The target was a bacterial YlxR family protein.

Target sequence: MLENYKKIERLCIVCRKKKSKGDLIRITRTPDGLVKIDLFKKLPGRGAYICSTIDCISKLKREDSLAYALKTKINREQFAEIKRELESLLERGDVKGESL

Starting antibody Fv, numbered sequentially along each chain: VH: QVQLVESGAEVKKPGSSVKVSCKASGGTLNYYSISWVRQAPGRGLEWMGRFYPIYGMANYAQNFPGRVTITADKSTSTVYMELRSLTSDDTAVYYCARDEEGRPLDVWGQGTMVTVSS VL: AIRMTQSPSTLSASVGDRVTITCRASQTVIRFLAWYQQKPGKAPKLLIYDASKLQSGVPSRFSGSGSGTEFTLTISSLQPDDFATYYCQQYRQPPPYTFGQGTRLEIK

Structure prediction before any mutation:
Amino acid sequence: MLENYKKIERLCIVCRKKKSKGDLIRITRTPDGLVKIDLFKKLPGRGAYICSTIDCISKLKREDSLAYALKTKINREQFAEIKRELESLLERGDVKGESL
Amino acid sequence: QVQLVESGAEVKKPGSSVKVSCKASGGTLNYYSISWVRQAPGRGLEWMGRFYPIYGMANYAQNFPGRVTITADKSTSTVYMELRSLTSDDTAVYYCARDEEGRPLDVWGQGTMVTVSS
Amino acid sequence: AIRMTQSPSTLSASVGDRVTITCRASQTVIRFLAWYQQKPGKAPKLLIYDASKLQSGVPSRFSGSGSGTEFTLTISSLQPDDFATYYCQQYRQPPPYTFGQGTRLEIK
């Protein structure tokens, strides 16, 4: 069975459970400081992972979860937009990096 | 702030191809995607496809079956849209616009007029 | 593809009027609906996103409402700069993301 790369696991920054990387949404801080959702999990920089579920997304906190995981400041406006984007991905059904 | 600048107007014959460029400035092209939208004279807007430069991937509207290819040159921060097998129905202004999945088009190029006539 | 239908196709109004433009989707687009303004010879300009959120730099006389399949754009007090063509666009499902056919707002 040649699926070892699909068994790469990461911790969700909210629930702290290990999940397959394919079941998680990656949020990335790029080298130039941009924080964005990394739809295909290939952007350079520091990554944080969250379950593609309403439970985890609704519990995401700006400082204790996201800013801490990314080692950067995230203001309230940035955080609100990231949370909107996460909820948008969940509603649209395109939360996995294989949709395209 | 991101700005998109397109190549100049083109006049083409039926059956030929056109390649329109869209140069991005004021940001890193790899961190967002580019859509192409066209508008025939006196007509509405028609989304053609989106390209993700860092991933080298695109998705296309089905109403251009096999005729559209979107590519990029990262060294020049330029995205290209090629439309093949032109007909007079392809006469339109072609816009590039900044796009991300699930987001609206917030930055637009100035448009490139492509005229297809015999 | 999700079809987007605007009404009316043309609207004549005077400066100071309250105007409303409607956009209907053939399938639910939830809140993934934007409004654009376009003047002749110019690229479209984003006004409203997520059905009701005002884009930065857009005057507060513009507002959007609705969800699912029916949406409205309202201009509360029409100004001379507002005479243009308006388009709605769904961005829930590619390909293709689709636009309404447009509403031309004319001075009366």
């Amino acid at each position: 069975m040649l699926e070892n790369y699909k068994k790469i696991e990461r911790l969700c920054i909210v629930c702290r459970k290990k999940k397959s990387k394919g079941d998680l949404i990656r949020i990335t801080r790029t080298p130039d400081g941009l924080v964005k959702i990394d739809l295909f999990k290939k952007l350079p920089g520091r990554g944080a992972y969250i379950c593609s579920t309403i439970d985890c997304i609704s519990k995401l906190k700006r400082e204790d979860s996201l800013a801490y995981a990314l080692k950067t400041k995230i203001n309230r406006e940035q955080f609100a937009e990231i949370k909107r984007e996460l909820e948008s991905l969940l509603e649209r059904g395109d939360v996995k990096g294989e949709s395209l | 702030q991101v700005q998109l600048v397109e190549s100049g107007a083109e006049v083409k014959k039926p059956g030929s191809s056109v390649k329109v460029s869209c140069k991005a400035s004021g940001g890193t092209l790899n961190y967002y995607s580019i859509s192409w939208v066209r508008q025939a004279p006196g007509r509405g807007l028609e989304w053609m496809g989106r390209f993700y430069p860092i991933y080298g991937m695109a998705n296309y509207a089905q109403n251009f079956p096999g005729r559209v290819t979107i590519t990029a040159d990262k060294s020049t921060s330029t995205v290209y849209m090629e439309l093949r097998s032109l007909t007079s129905d392809d006469t339109a202004v072609y816009y590039c616009a900044r796009d991300e999945e699930g987001r609206p088009l917030d930055v637009w190029g100035q448009g490139t007029m492509v005229t297809v006539s015999s | 593809a999700i079809r987007m239908t605007q009404s009316p196709s043309t609207l004549s109004a005077s400066v100071g009027d309250r105007v409303t433009i409607t956009c209907r989707a053939s399938q639910t687009v939830i809140r993934f609906l934007a409004w654009y303004q376009q003047k002749p010879g110019k690229a479209p300009k984003l006004l409203i996103y997520d059905a009701s959120k005002l884009q930065s730099g857009v005057p507060s006389r513009f507002s959007g409402s609705g969800s699912g399949t029916e949406f409205t754009l309202t201009i509360s007090s029409l100004q001379p700069d507002d005479f243009a063509t308006y388009y709605c666009q769904q961005y829930r499902q590619p390909p293709p993301y689709t636009f309404g056919q447009g509403t031309r707002l004319e001075i009366k």

All structures and outcomes here came from a model's predictions, not from measurements in an assay.

The first trial made the heavy-chain substitution H:A58G, and computed binding was essentially unchanged. Neither alanine nor glycine at this CDR-H2 position kept a steady contact with the target, although a few contacts shifted elsewhere. The starting design remained the template, the running best on which each new trial was built and against which it was judged.

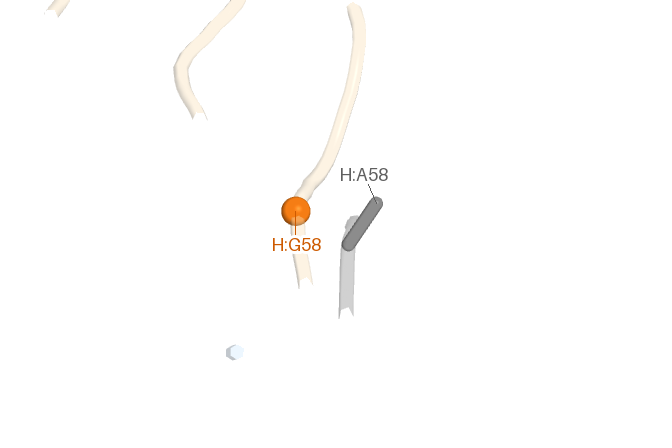
H:A58G is shown with the old side chain in gray and the new in orange; target residues, blue in close-ups, are too distant to appear here. Dashes in these pictures mark polar contacts in a single prediction; the description keeps to bonds found in a majority of the models.

In trial 2, H:Y31E/H:Y52V/H:M57E ranked lower than the template. H:Tyr31 had rested against Thr30, Asp32 and Pro44 of the target (whose residues carry no prefix), while H:Tyr52 and H:Met57 had covered Phe40 and Leu100. The variant could not be placed reliably, so its contacts were unknown. Plausibly, it suffered from losing two rings and bringing negative charges toward an aspartate and a hydrophobic patch.

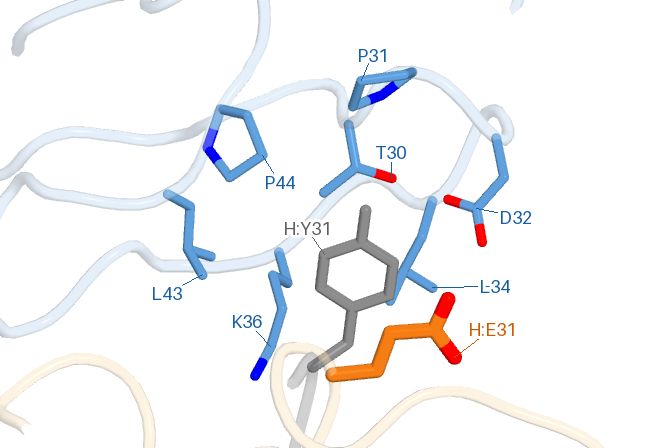
H:Y31E is overlaid on the template's pose, near target residues including Thr30, Asp32, Lys36 and Pro44.

Trial 3 combined two heavy-chain substitutions with one in the light chain, H:I54L/H:G102Y/L:R31Q, and was predicted to diminish binding. In the template, H:Ile54 touched Leu43, H:Gly102 grazed Arg84, Ser88 and Arg92, and L:Arg31 formed a salt bridge with Glu91. No dependable pose emerged for the variant. Removing the bridging charge or forcing a large ring against the target's helix could each have been responsible.

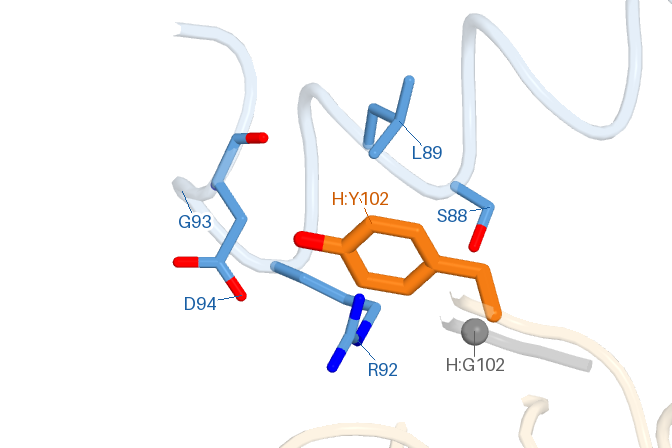
H:G102Y is superimposed on the template's pose beside target Ser88, Leu89 and Arg92.

With H:Y55R/H:E101Y/L:I30K in trial 4, computed binding went up. H:Glu101 in CDR-H3 had paired with Arg92 but also lay near the like charge of Asp94. Tyrosine instead lay against Glu85 and Leu89 and hydrogen-bonded to the Leu89 backbone. L:Lys30 kept the isoleucine's contact with Glu91 and added a hydrogen bond to that residue's backbone. H:Arg55 stayed against Phe40 and Lys42, though without the old tyrosine's hydrogen bonds. A neutral ring at H:101 may have suited this partly hydrophobic, partly acidic surface, but the three effects could not be separated. The variant became the template.

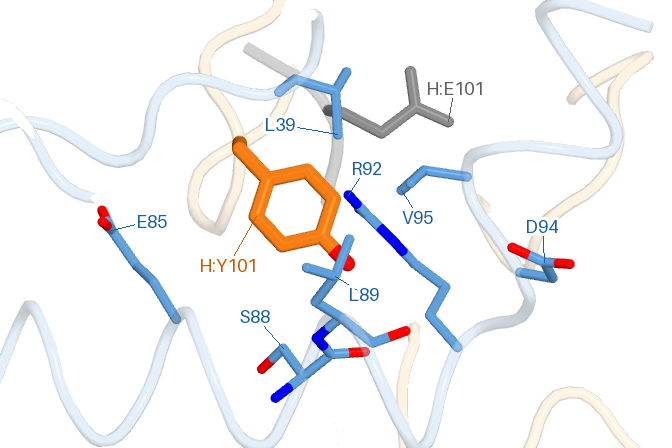
H:E101Y is shown among target Leu39, Glu85, Leu89, Arg92 and Asp94.

Trial 5 introduced L:Q93F, which left the design far less likely to bind, by the model. The CDR-L3 glutamine had made no lasting target contact, and the position of the variant on the target was uncertain. The contacts therefore did not explain the large drop.

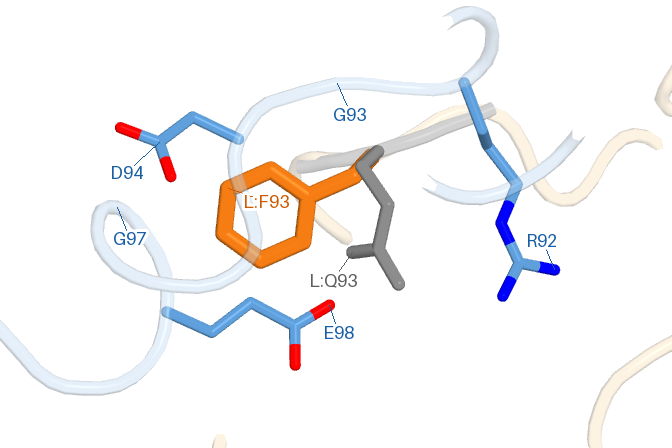
L:Q93F is laid onto the template's pose near target Arg92, Asp94, Gly97 and Glu98.

The pair H:G102V/L:K53Y, in trial 6, was predicted to boost binding. H:Gly102 had offered a backbone hydrogen bond to Arg84, whereas valine supplied a compact side chain that fitted against Glu85 and Ser88. In CDR-L2, L:Tyr53 touched Arg84 as the lysine had, but without setting one positive charge beside another. Closer packing, reduced repulsion or both may have outweighed the loss of a hydrogen bond from H:Tyr101 to Leu89. Both substitutions were carried forward.

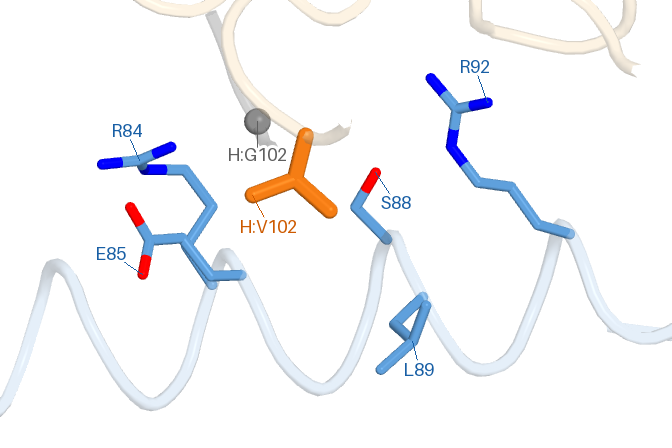
H:G102V appears with target Arg84, Glu85, Ser88, Leu89 and Arg92.

Trial 7 tested H:N30Y/H:V102P/L:Y49R, and the variant ranked lower. Position H:30 only brushed Leu43 with either side chain. H:Pro102 retained the valine's contacts and reached Leu89 as well. In the framework, L:Tyr49 had hydrogen-bonded to Glu81 and leaned on Arg84, and arginine exchanged these contacts for a salt bridge with Glu81. Nothing here clearly accounted for the decline, although proline may have constrained the loop unfavorably.

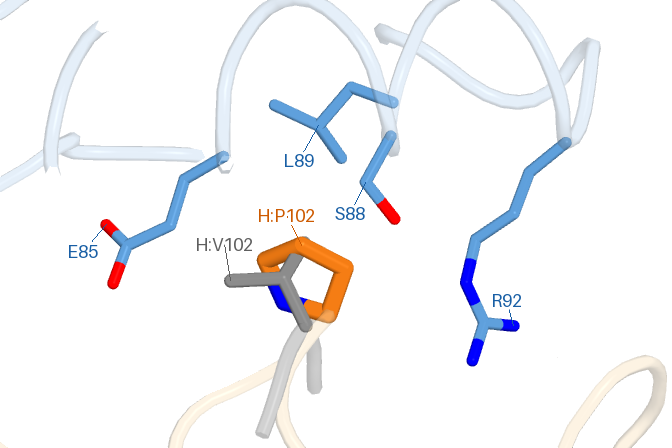
H:V102P is shown beside target Glu85, Ser88, Leu89 and Arg92.

Trial 8 applied L:Q93F to the current template, and computed binding went down. Glutamine had made glancing contact with Arg92, and phenylalanine did no more with Asp94. Elsewhere, the backbone of L:Tyr91 lost its hydrogen bond to Arg92, and H:Val102 lost touch with Ser88. The ring seemed to disturb the interface without finding a surface of its own.

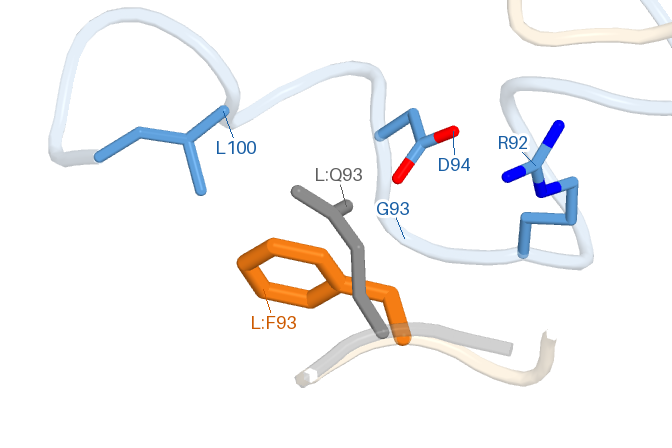
L:Q93F is shown with target Arg92, Gly93, Asp94 and Leu100.

In trial 9, L:Y49K ranked about level with the template. Lysine turned the tyrosine's hydrogen bond with Glu81 into a salt bridge, but it also replaced packing against Arg84 with a close approach of like charges. Attraction and repulsion probably offset each other, as can happen where opposite charges sit a helical turn apart on a target. The tyrosine was retained.

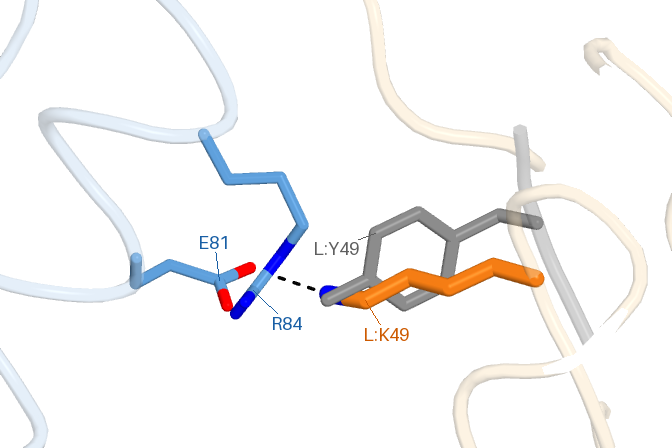
L:Y49K appears alongside target Glu81 and Arg84.

Trial 10 made H:Y31R/L:R31I, and computed binding fell sharply. H:Tyr31 had nestled among Thr30, Leu34, Lys36 and Leu43, hydrogen-bonding to Asp32 through its side chain and to Lys36 through its backbone. L:Arg31 had been paired with Glu91. The model found no convincing placement for the variant, perhaps because two separate anchors had been removed at once.

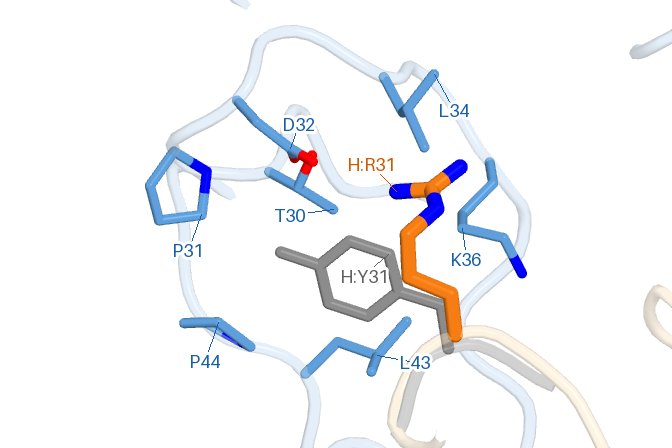
H:Y31R is overlaid on the template's pose among target Thr30, Asp32, Leu34, Lys36 and Leu43.

The substitutions of trial 11, H:Y31H/H:E100Q, were expected to hurt binding. Histidine preserved the contacts with Lys36 and Leu43, but lost those with Thr30 and Leu34 and the hydrogen bond to Asp32. H:Glu100 had only just reached Lys36, and glutamine made no steady contact. The smaller ring probably could not span the tyrosine's site, though removing a negative charge near Lys36 may also have mattered.

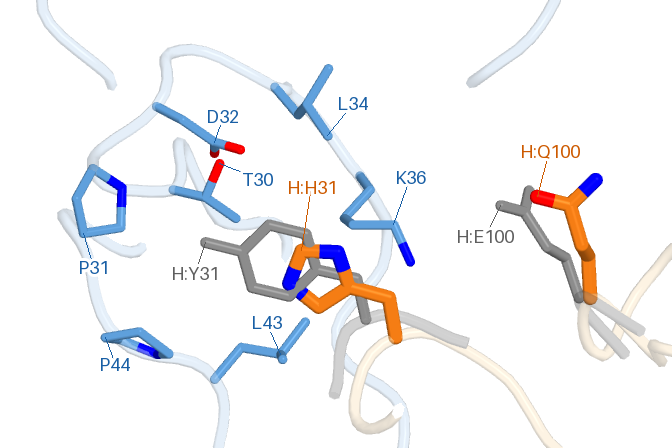
H:Y31H/H:E100Q is shown with target Thr30, Asp32, Leu34, Lys36 and Leu43.

In trial 12, H:Y101F/L:K30N made the design less likely to bind, by the model. Phenylalanine reproduced the contacts that H:Tyr101 now made with Leu39, Leu89 and Arg92, and added Leu100. The shorter L:Asn30, however, scarcely reached Glu91 and lacked the lysine's hydrogen bond to its backbone. The visible loss was thus in the light chain, but a role for the tyrosine hydroxyl was not excluded.

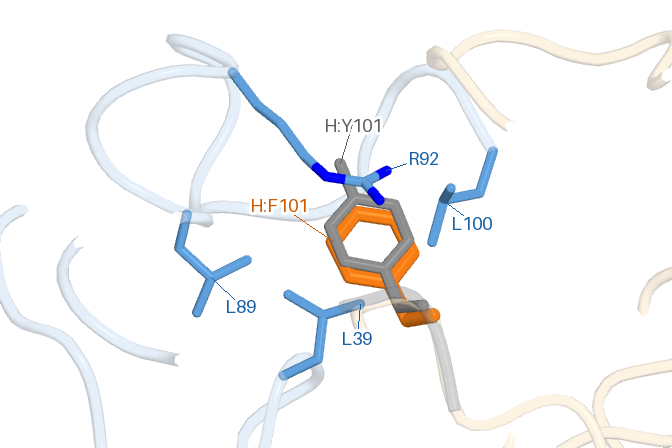
H:Y101F is shown among target Leu39, Leu89, Arg92 and Leu100.

Trial 13, H:Y31T/H:V102T/H:R103Y, was predicted to diminish binding. Of the broad network around H:Tyr31, threonine kept only Leu43. H:Tyr103 made a hydrogen bond to Glu81 where arginine had made a salt bridge, and the binder shifted on the target. H:Thr102 gained a hydrogen bond to Arg84 and contact with Leu89, but these apparently did not make up for the losses.

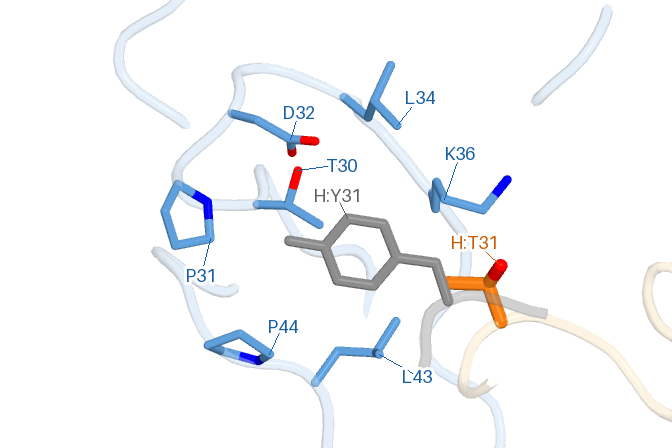
H:Y31T appears with target Thr30, Asp32, Leu34, Lys36 and Leu43.

The single substitution L:Y91D ranked higher in trial 14. The CDR-L3 tyrosine had lain against Arg92 and held it through a backbone hydrogen bond. Aspartate kept that bond and added a salt bridge, and L:Asp50 now formed a salt bridge with the same arginine. Since nothing else was substituted, the gain belonged to L:Asp91, most likely because it created an acidic site for the positive guanidinium group. This variant became the template.

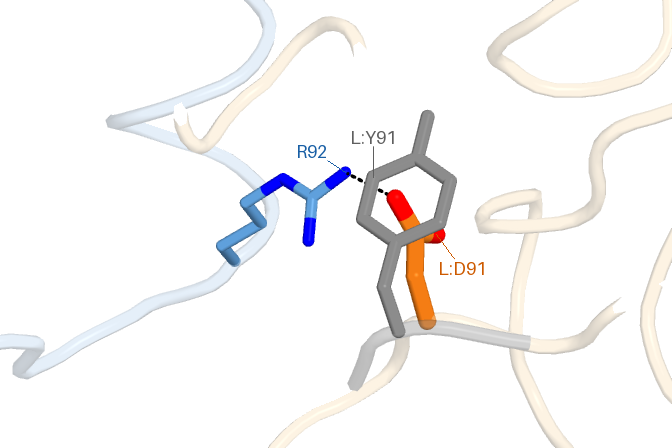
L:Y91D is shown next to target Arg92.

Trial 15 introduced H:Y101W, and computed binding stayed about the same. Tyrosine had contacted Leu39, Leu89 and Val95 in this template. Tryptophan gave up Val95, extended to Ile37, Phe40 and Leu100, and hydrogen-bonded to the Ile37 backbone. The site evidently had room for a larger ring, but the wider contact brought no predicted advantage, and tyrosine stayed.

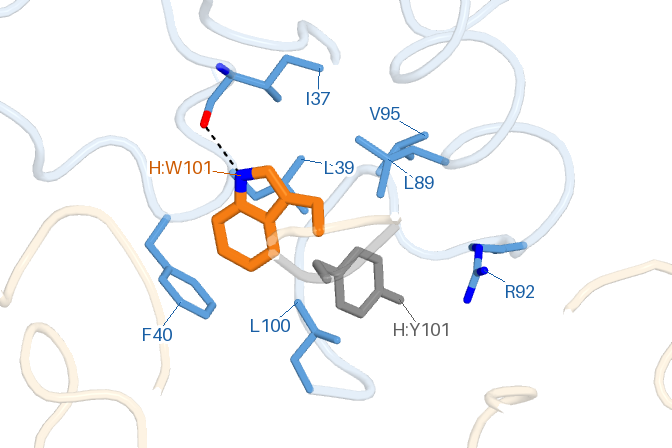
H:Y101W is shown among target Ile37, Leu39, Phe40, Leu89, Val95 and Leu100.

In trial 16, H:S33F/L:Q93F was expected to help binding. H:Ser33 in CDR-H1 had lacked a steady partner, whereas phenylalanine reached the hydrophobic pair Leu39 and Phe40. L:Gln93 had only skimmed Leu100, while L:Phe93 settled against Gly97 and Glu98. H:Tyr52 also gained hydrogen bonds to Glu98 and contact with Ser99, so the target's C-terminal end was more fully engaged. Because L:Q93F alone had twice ranked lower, H:Phe33 may have supplied the gain, or it or L:Asp91 may have given the light-chain ring a better setting. Both substitutions entered the template.

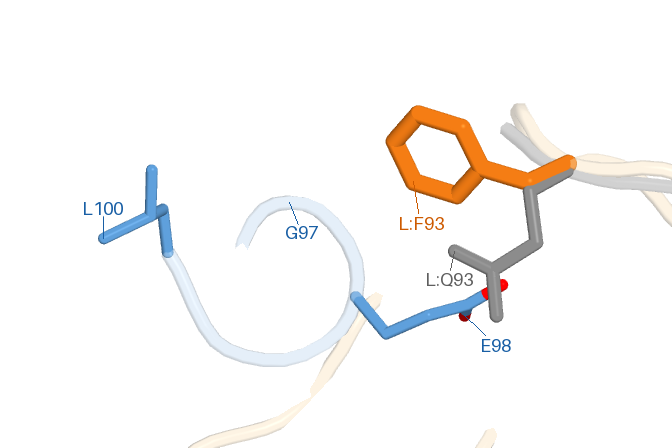
L:Q93F appears beside target Gly97, Glu98 and Leu100.

With H:R55Y/L:F32A in trial 17, computed binding went down. H:Arg55 had contacted Phe40, Lys42 and Ser99, with a hydrogen bond to the serine, and the restored tyrosine kept only Lys42. L:Phe32 had covered Glu91 and Arg92, whereas alanine hardly reached Arg92. The pose shifted, separating H:Phe33 from Leu39 and breaking the hydrogen bonds between H:Tyr52 and Glu98. Either original side chain may have helped hold the binder in register.

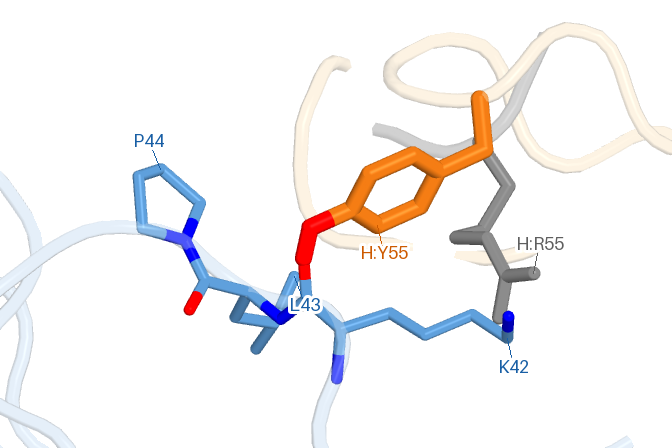
H:R55Y is shown near target Lys42, Leu43 and Pro44, with the template laid onto the variant's pose.

Trial 18 made H:E100D, which ranked lower. Both acids formed a salt bridge with Lys36, but the shorter aspartate also lay close to the negative Glu85. Despite some new packing elsewhere, H:Arg50 lost its salt bridge with Glu98 and H:Phe33 its contact with Leu39. The extra methylene of glutamate may have let it reach Lys36 with less repulsion and less rearrangement, and the template was kept.

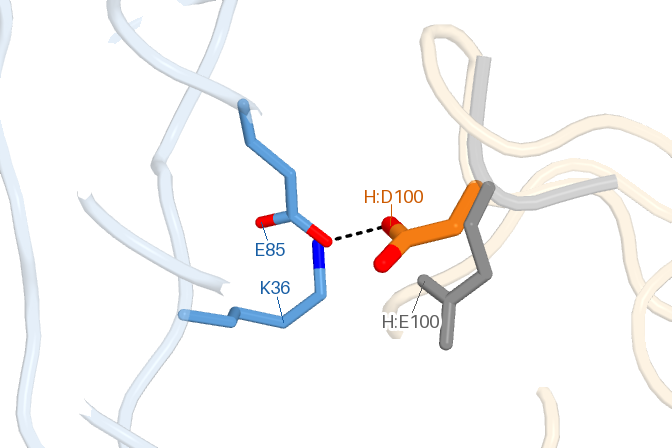
H:E100D is shown with target Lys36 and Glu85.

The best design overall came from trial 16 and carried H:S33F/H:Y55R/H:E101Y/H:G102V together with L:I30K/L:K53Y/L:Y91D/L:Q93F. It ranked far higher than the starting design, although confidence in its predicted interface was moderate.

Final sequence: VH: QVQLVESGAEVKKPGSSVKVSCKASGGTLNYYFISWVRQAPGRGLEWMGRFYPIRGMANYAQNFPGRVTITADKSTSTVYMELRSLTSDDTAVYYCARDEYVRPLDVWGQGTMVTVSS VL: AIRMTQSPSTLSASVGDRVTITCRASQTVKRFLAWYQQKPGKAPKLLIYDASYLQSGVPSRFSGSGSGTEFTLTISSLQPDDFATYYCQQDRFPPPYTFGQGTRLEIK

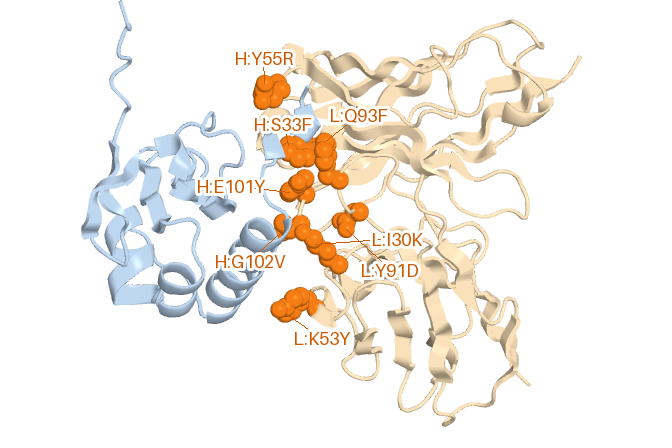
The whole final complex is shown with the target in pale blue, the binder in pale orange and the side chains that differ from the start as orange spheres.

Against this target, the predictions favored aromatic side chains over the region from Thr30 to Pro44. H:Tyr31 combined broad packing with a hydrogen bond to Asp32, and every variant that replaced it ranked lower, though always with other substitutions present. H:Phe33 and H:Tyr52 together covered Leu39 and Phe40, and tyrosine or tryptophan at H:101 spanned Leu39 and Leu89. At the target's C-terminal end, H:Arg50, H:Tyr52, H:Arg55 and L:Phe93 held the stretch from Gly97 to Ser99.

Along the helix from Glu81 to Arg92, the predictions favored matched charges: H:Arg103 for Glu81 and Glu85, L:Arg31 for Glu91, and L:Asp50 and L:Asp91 for Arg92. L:Asp91 was the only gain isolated by a single substitution. Around these pairs, the preferred design had a compact valine at H:102, a neutral tyrosine at L:53 beside Arg84, and phenylalanine at L:32. Lys36 was better served by glutamate than by aspartate at H:100.

The predictions argued against shrinking the aromatic anchors or removing the partners of the target's glutamates, and they gave no reward for a new salt bridge that also brought like charges together. They also argued against assuming that a substitution behaves alike in every background: phenylalanine at L:93 was part of an improvement only in the design where it had a surface to rest on.